Engineer: This site mixes greasy helical side chains with charged groups and exposed backbone, so a binder has to cover nonpolar surface without leaving polar atoms unpaired. The target is a putative bacterial pterin-4-alpha-carbinolamine dehydratase, and the binder is a nanobody.

The target sequence is: MEKLRKEEAQDLIKRLKNWKLQDEQISAQWQFTDFTEAMVFINKVAILAERHGHHPEIFNVYNRVRLTLTTHDAGGLTQKDFDLAMAIDELLS

The starting nanobody is: QLQLVESGGGLVQAGGSMRLSCAASRNVNFFSVGWHRQAPGKQRELVAKIVLDVPIYADSVKGRFTISRDNTKNTVYLQMNSLKVEDTAVYYCAASKPGSTRLYWGQGTQVTVSS

Modelled complex:
């Protein structure tokens, strides 16, 4: 598992829908209609994270969710971050 | 963009059953889709919805109503059993795209439960 170069990360972010790249992390935010919809989304994300063996930072207040991905062991972004982000985007397609 | 058309409403005796349909103009597999109702003089309230394949019910209908989805027909159903006079309302189909607060509404279908 290798830390991606800046150019590689910048190319991969283009394949994502709602993610921003900053400070060796990618993050995305969503607003749902209520708390129940946010929690269902979070639980679906948890299932994906376990399958991928890679887990986001999850922030939630009421109907808002922010996810942040980075690979701590690599000190930055790896392909695992982008693979999981892409899978999360597919939940919302 | 997204159009929702309800059907299946009408007059039914208390204790009876009725099935409502909500036809979507496009694929809504990943949308939150459900039903709200509004009785005269009351606020519109959630009846049931499907969120990422998880059904959610209002307490007043739990055990009597069943929401289901046929993704091949872009249609969501509400099976209403053991109907009560207080279930009388206009029933609206509603949908939202995941990660959005915008709701798309149908025009509604009247359900009248007589004693």
């Amino acid at each position: 598992m290798e830390k991606l170069r800046k150019e590689e990360a910048q190319d991969l972010i283009k394949r994502l829908k709602n993610w921003k790249l900053q400070d060796e992390q990618i993050s995305a935010q969503w607003q749902f209609t209520d708390f129940t919809e946010a929690m269902v989304f979070i639980n679906k994300v948890a299932i994906l994270a376990e399958r991928h063996g890679h887990h986001p930072e999850i922030f939630n207040v009421y109907n808002r969710v922010r996810l942040t991905l980075t690979t701590h062991d690599a000190g930055g972004l790896t392909q695992k971050d982008f693979d999981l982000a892409m899978a999360i985007d597919e939940l919302l397609s | 963009q997204l159009q929702l058309v309800e059907s299946g409403g009408g007059l039914v005796q208390a204790g009876g059953s009725m099935r409502l349909s909500c036809a979507a103009s496009r694929n809504v597999n990943f949308f939150s889709v459900g039903w709200h109702r509004q009785a005269p003089g009351k606020q519109r309230e959630l009846v049931a919805k499907i969120v990422l394949d998880v059904p959610i019910y209002a307490d007043s209908v739990k055990g009597r109503f069943t929401i289901s989805r046929d993704n091949t027909k872009n249609t969501v159903y509400l099976q209403m059993n053991s109907l009560k006079v207080e279930d009388t309302a206009v029933y609206y189909c509603a949908a939202s795209k995941p990660g959005s607060t915008r709701l798309y509404w149908g025009q509604g279908t009247q359900v009248t439960v007589s004693s």

Analyst: Every structure and binding outcome here is computed, not measured. Numbering is sequential along each chain, with no antibody scheme. Each mutant is made from, and compared with, the baseline, meaning the best design so far.

Engineer: Does F30M/V51Y undermine what the starting design does well?

Analyst: Yes, it is predicted to. In the baseline, CDR1's Phe30 rests against target Ser93, and CDR2's Val51 against the target helix at Glu37 and Val40. The mutant cannot be placed reliably. Tyrosine may be too bulky there, but neither change is tested alone.

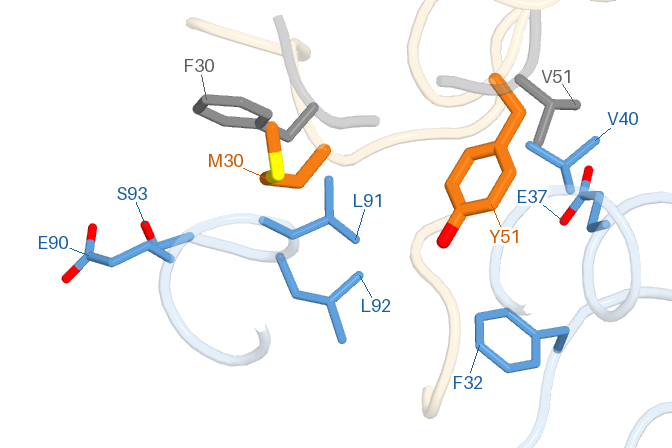
F30M/V51Y near target Glu37, Val40 and Ser93, with old side chains gray, new ones orange and target residues blue. Dashes in these pictures mark polar contacts in a single prediction; the text goes by what most predictions agree on, which may be fewer bonds.

Engineer: Does V54I, in CDR2, give the target a stronger partner?

Analyst: No, a weaker one is predicted. Val54 touches target Val40, and with isoleucine the binding arrangement becomes uncertain. The chemistry is similar, so the extra carbon may fit poorly.

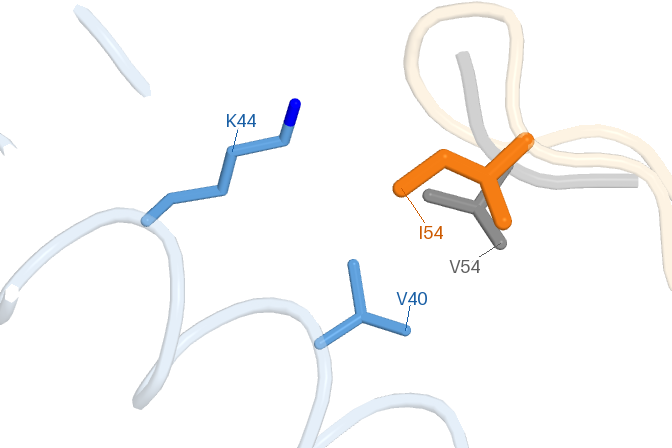
V54I laid onto the earlier design's pose, beside target Val40 and Lys44.

Engineer: Is F30S/S32T/G99D predicted to be the better binder?

Analyst: Yes, predicted far better, and it becomes the baseline. Ser30 still touches target Ser93. Thr32 keeps the hydrogen bond to target Glu37 and adds packing, plausibly through its methyl group. In CDR3, where Gly99 only grazes the target, Asp99 meets target Trp30 and hydrogen-bonds to the backbone of target Gln31. No single change can take the credit.

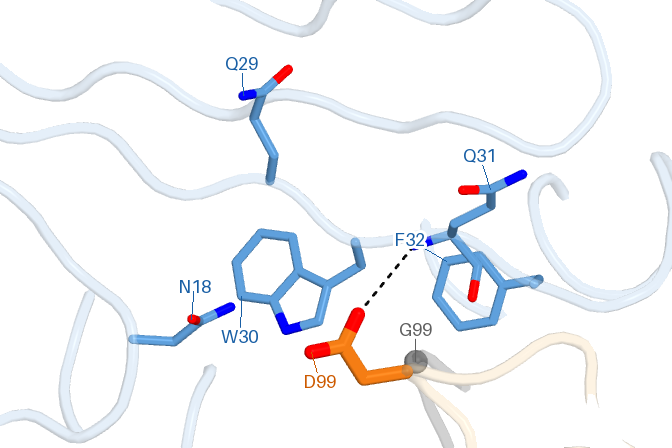
G99D beside target Trp30, Gln31 and Phe32.

Engineer: Does I56T/D99L undermine this baseline?

Analyst: Yes, severely, in the prediction. It alters CDR2's Ile56, which lies against target Thr36, and removes the Asp99 side chain that can hydrogen-bond to target Gln31. No dependable complex emerges to show which matters more.

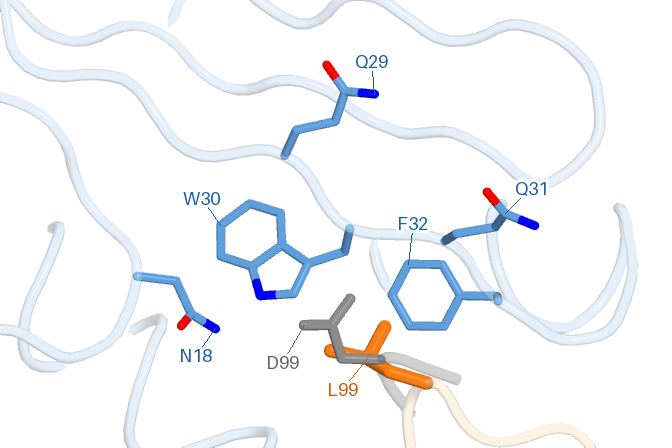
D99L near target Trp30, Gln31 and Phe32.

Engineer: Would D99G/T101P, both in CDR3, make a stronger partner?

Analyst: Yes, a stronger one as modelled, and both changes carry forward. The restored Gly99 makes a backbone-to-backbone hydrogen bond with target Gln31, and Pro101 keeps threonine's contact with that residue. Elsewhere, Ser30 gains a hydrogen bond to the backbone of target Ser93, and Leu103 reaches target Thr33. Flexible glycine and rigid proline may together shape the loop to match the target strand.

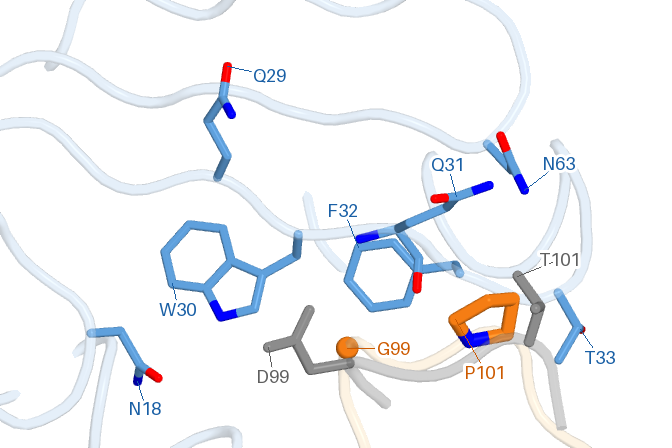
D99G/T101P alongside target Trp30, Gln31, Phe32 and Thr33.

Engineer: Is L52W, in CDR2, expected to bind better?

Analyst: Yes, predicted better, so it joins the baseline. Leu52 contacts target Val40, Phe41 and Lys44. Trp52 keeps that packing, though not the backbone hydrogen bond to Lys44, and extends to target Leu91 and Leu92, hydrogen-bonding to the Leu91 backbone. Its broad ring and NH seem to suit a greasy patch with a polar rim. Binder Asp53 also gains a salt bridge to target Lys44, while Ser30 loses its packing against target Ser93.

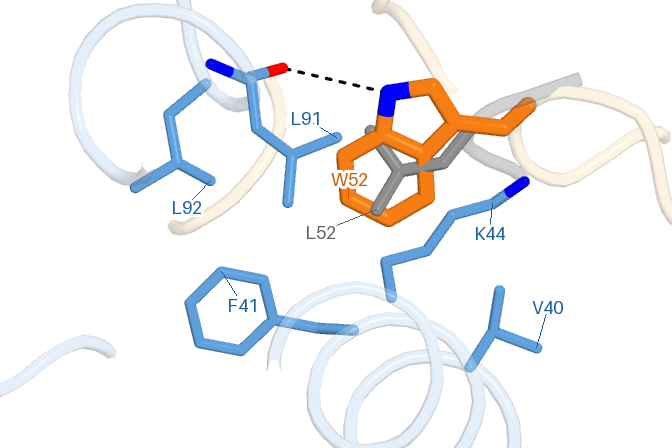
L52W among target Val40, Phe41, Lys44, Leu91 and Leu92.

Engineer: Does P98L/G99V/L103G, all in CDR3, undercut the baseline?

Analyst: Yes, predicted binding falls. Pro98 sits against target Leu92, whereas Leu98 only skims the surface. Val99 reaches target Trp30, Phe32 and Leu92 but gives up the backbone bond to target Gln31. Gly103 loses a by now marginal contact with target Thr33. Despite some gains nearby, Ser30 loses its hydrogen bond too, so the added greasy contact apparently fails to cover the losses.

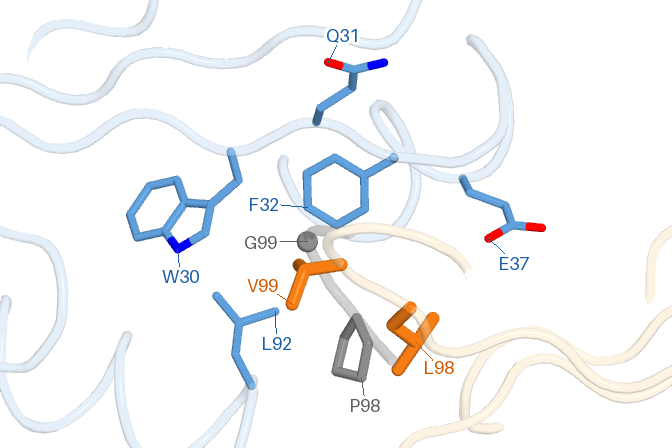
P98L/G99V near target Trp30, Gln31, Phe32 and Leu92.

Engineer: Does D53W/P101M offer the target a stronger partner?

Analyst: No, a far weaker one is predicted. Trp53 lies against target Lys44 but cannot pair with its charge as aspartate does. Met101 still touches target Gln31, yet the hydrogen bonds from binder Trp52 and Gly99 disappear. Both loops may be disturbed.

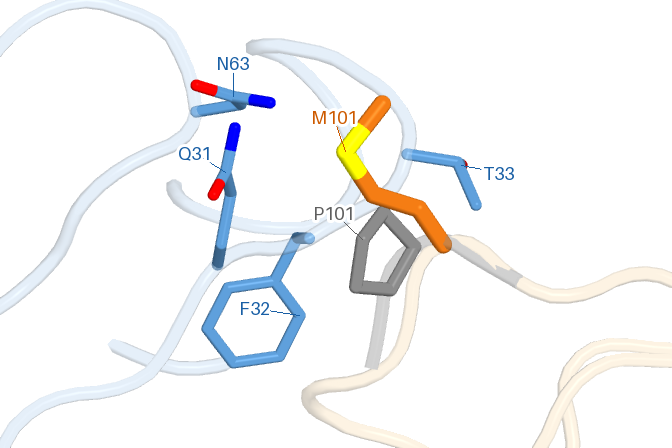
P101M beside target Gln31, Phe32 and Thr33.

Engineer: Is V51R predicted to be the better binder?

Analyst: No, predicted far worse, with no trustworthy placement. Val51 fits against target Glu37 and Val40. Arginine could in principle pair with the glutamate, but it is probably too long and polar for this spot.

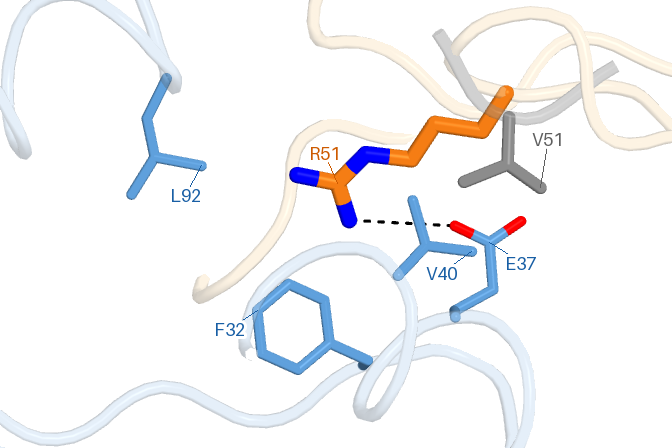
V51R near target Glu37 and Val40.

Engineer: Does T32I/S96P/P98N undermine what the baseline does well?

Analyst: Yes, the predicted loss is large. Ile32 keeps threonine's contact with target Glu37 and adds target Phe32, while binder position 96 stays peripheral. Asn98 loses proline's contact with target Leu92, and the hydrogen bonds from Ser30 and Gly99 vanish. Relocating a proline may reshape CDR3, though the changes cannot be separated.

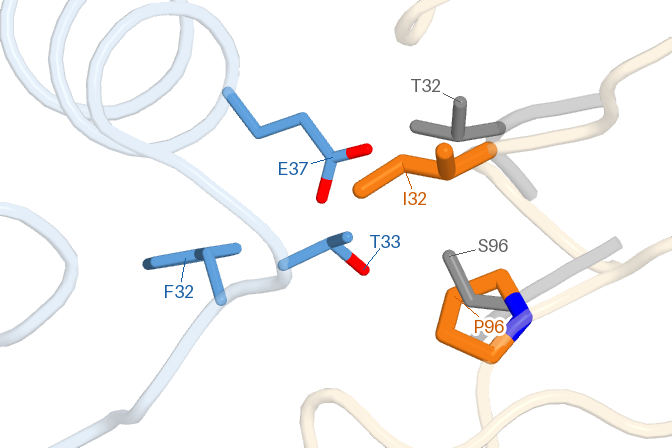
T32I/S96P beside target Phe32, Thr33 and Glu37.

Engineer: Would S30F/S100Y give the target a stronger partner?

Analyst: No, a much weaker one as computed. Phe30 touches target Ser93 but lacks serine's hydroxyl for bonding to its backbone. Tyr100 retains Ser100's backbone bond with target Gln31, while Pro98 loses target Leu92. Either aromatic ring might push the loops out of position.

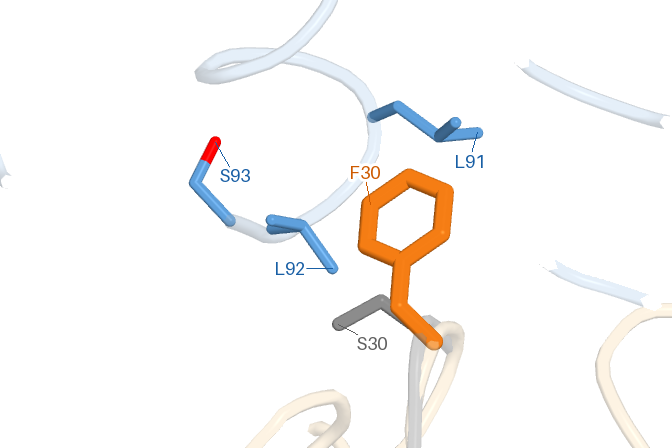
S30F next to target Leu91, Leu92 and Ser93.

Engineer: Is S30N/T32E/G99W expected to bind better?

Analyst: No, predicted far worse, and its position on the target is unresolved. The replaced residues engage target Ser93, Glu37 and Gln31, respectively. Glu32 could repel target Glu37, and Trp99 could crowd the strand, but both are inferences.

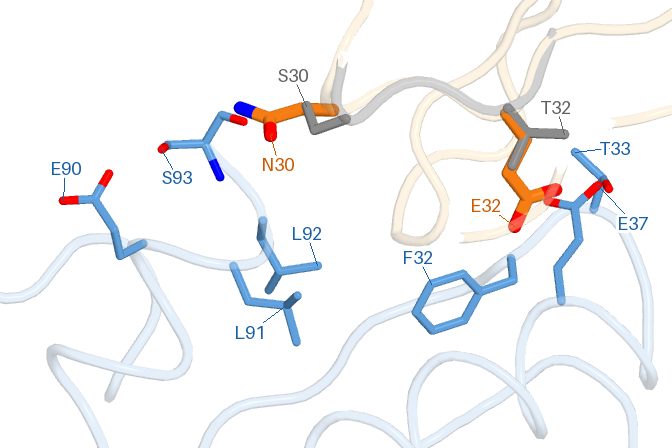
S30N/T32E laid onto the earlier design's pose, near target Glu37 and Ser93.

Engineer: Does K49H/K97V/P98V undercut the baseline?

Analyst: Yes, heavily, by prediction, leaving no reliable complex. CDR2's Lys49 forms salt bridges with target Asp34 and Glu37, which a shorter, mostly neutral histidine is unlikely to keep. Binder Lys97 has no consistent contact, but Pro98 meets target Leu92, so the blame may be shared.

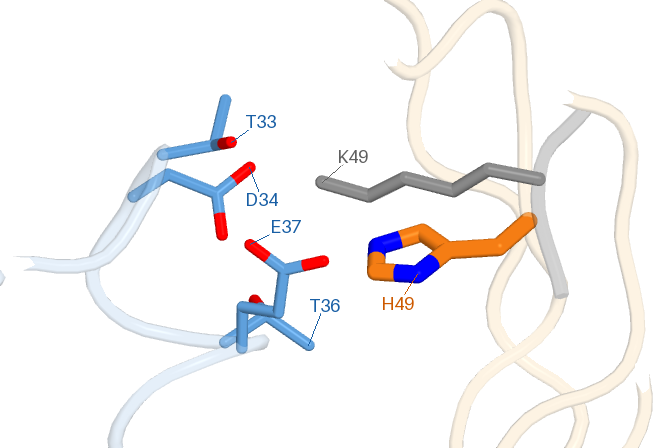
K49H near target Asp34, Thr36 and Glu37.

Engineer: Does D53I make a stronger partner?

Analyst: No, a far weaker one is predicted. The salt bridge to target Lys44 goes, and Ile53 finds no lasting contact. Neighbouring Trp52 also loses target Phe41 and its bond to target Leu91, although Ser96 gains a bond to target Glu37. The charge pair may help hold the tryptophan in place.

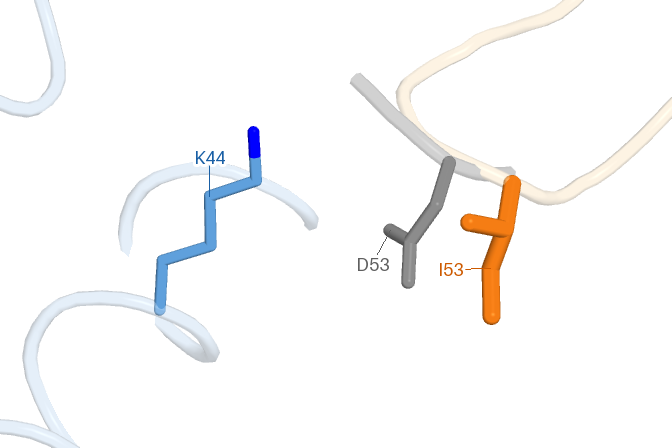
D53I beside target Lys44.

Engineer: Is I56S predicted to be the better binder?

Analyst: No, predicted far worse. Ile56 covers target Thr36, which the small, polar serine no longer holds. Lys49 and Pro101 lose packing against target Glu37 and Gln31, respectively, although Ser30 gains contact with target Leu92. Nonpolar bulk here may steady the wider interface.

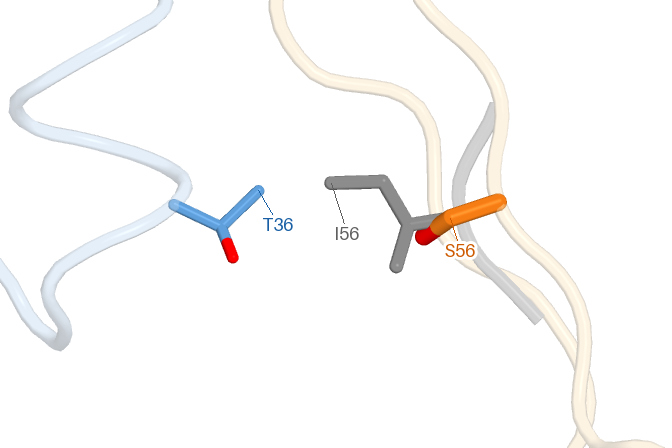
I56S beside target Thr36.

Engineer: Does S30V/W52I/V54M undermine the baseline?

Analyst: Yes, modelled binding drops sharply. Ile52 reaches only target Val40 and Lys44, giving up tryptophan's contacts with target Phe41, Leu91 and Leu92. Val30 touches target Ser93 without the hydrogen bond, and Met54 merely brushes target Val40. All three positions lose something.

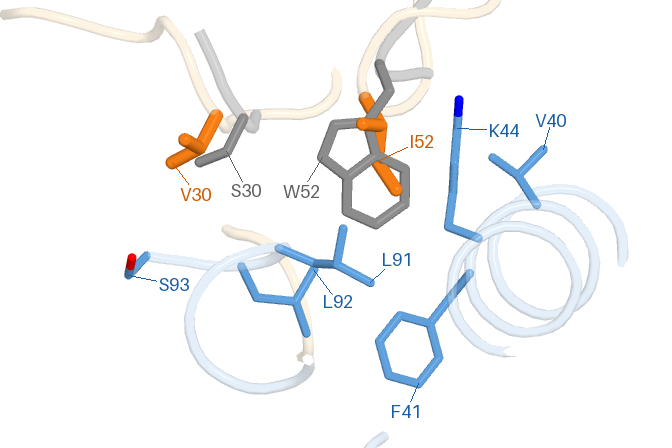
S30V/W52I with target Val40, Phe41, Lys44, Leu91, Leu92 and Ser93.

Engineer: Would S30R/D53S/G99I be a stronger partner?

Analyst: No, a far weaker one in the prediction. Arg30 bonds to target Ser93 and adds a salt bridge to target Glu90, and Ile99 meets target Trp30, Phe32 and Leu92. However, the salt bridge to target Lys44 goes, as do both backbone bonds to target Gln31. Those pairings appear to be worth more than their replacements.

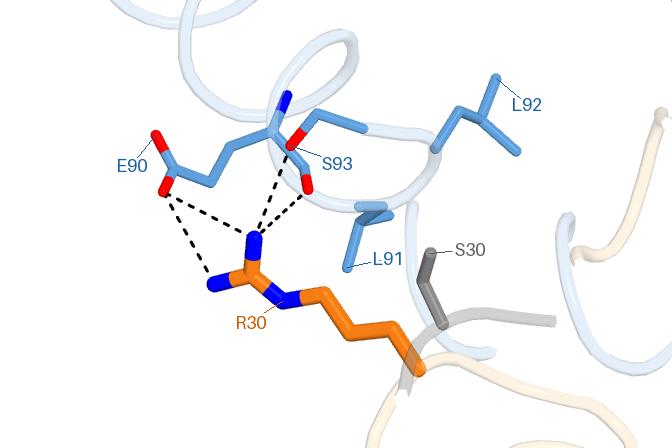
S30R near target Glu90 and Ser93.

Engineer: Is V54I/P98L expected to bind better?

Analyst: No, predicted worse. Though larger, Ile54 and Leu98 make only faint contact where valine and proline meet target Val40 and Leu92. Lys49 loses its salt bridge to target Glu37, and Ser30 its bond to target Ser93. New hydrogen bonds from binder Thr32 and Lys97 apparently do not compensate.

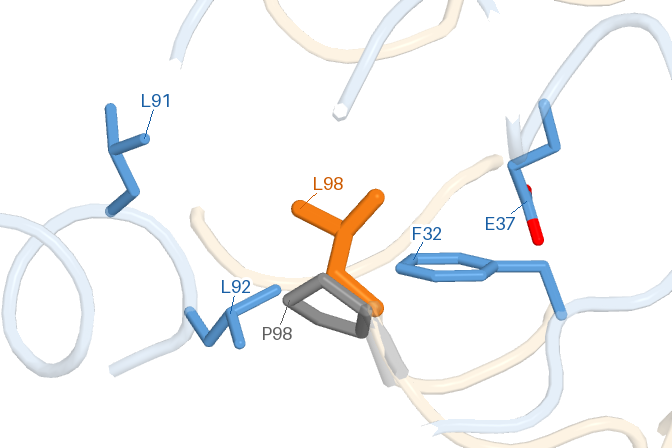
P98L near target Phe32, Glu37 and Leu92.

Engineer: Does V51D undermine what the baseline does well?

Analyst: Yes, the predicted loss is large, and no credible placement emerges. Aspartate would put a negative charge beside target Glu37 and remove nonpolar contact with target Val40. Since arginine also fares badly, this position probably needs a compact, uncharged side chain.

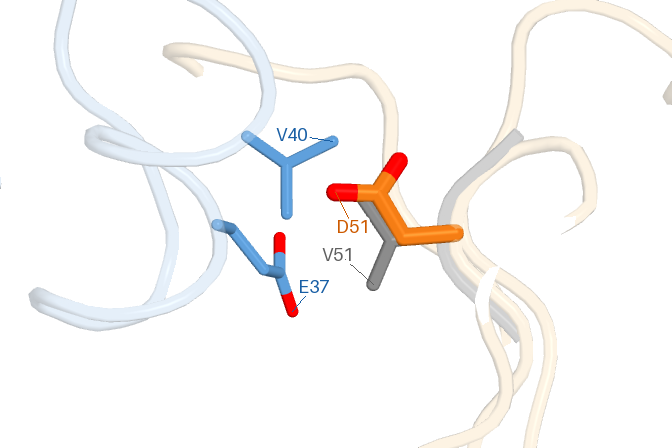
V51D laid onto the earlier design's pose, beside target Glu37 and Val40.

Engineer: Which design comes out best overall?

Analyst: The one carrying F30S/S32T/L52W/T101P, with position 99 back at glycine. It is predicted to bind far better than the start, with a confidently modelled interface.

Its sequence is: QLQLVESGGGLVQAGGSMRLSCAASRNVNSFTVGWHRQAPGKQRELVAKIVWDVPIYADSVKGRFTISRDNTKNTVYLQMNSLKVEDTAVYYCAASKPGSPRLYWGQGTQVTVSS

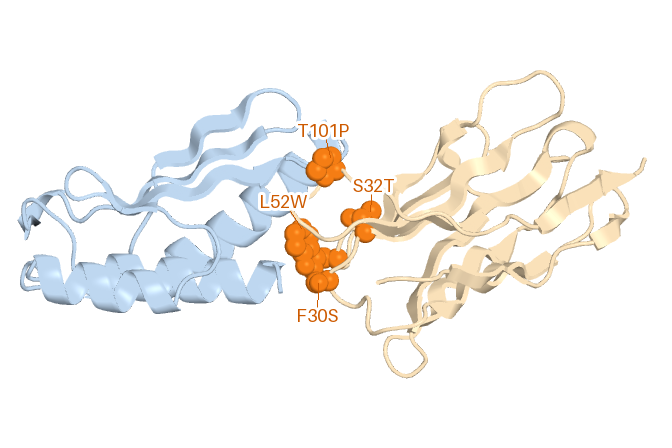
The whole final complex, with the target pale blue, the binder pale orange and side chains that differ from the start as orange spheres.

Engineer: What does this target want from a binder?

Analyst: The predictions favor a CDR2 that matches both the grease and the charges of the helical face. That means a large aromatic, Trp52, spanning target Val40, Phe41, Leu91 and Leu92, compact valines at 51 and 54 against target Val40, and Ile56 over target Thr36. Binder Lys49 pairs with target Asp34 and Glu37, and Asp53 with target Lys44.

In CDR3, they favor Gly99 and Ser100 bonding backbone to backbone with target Gln31, flanked by Pro98 and Pro101. In CDR1, they favor small hydroxyl-bearing residues, Ser30 by target Ser93 and Thr32 by target Glu37. The preferences in these two loops, and for Lys49, rest on combined changes and are less certain.

They disfavor charge at binder position 51, extra bulk at 54, loss of the acid at 53, a small polar residue at 56, and trading CDR3's backbone hydrogen bonds for more greasy contact.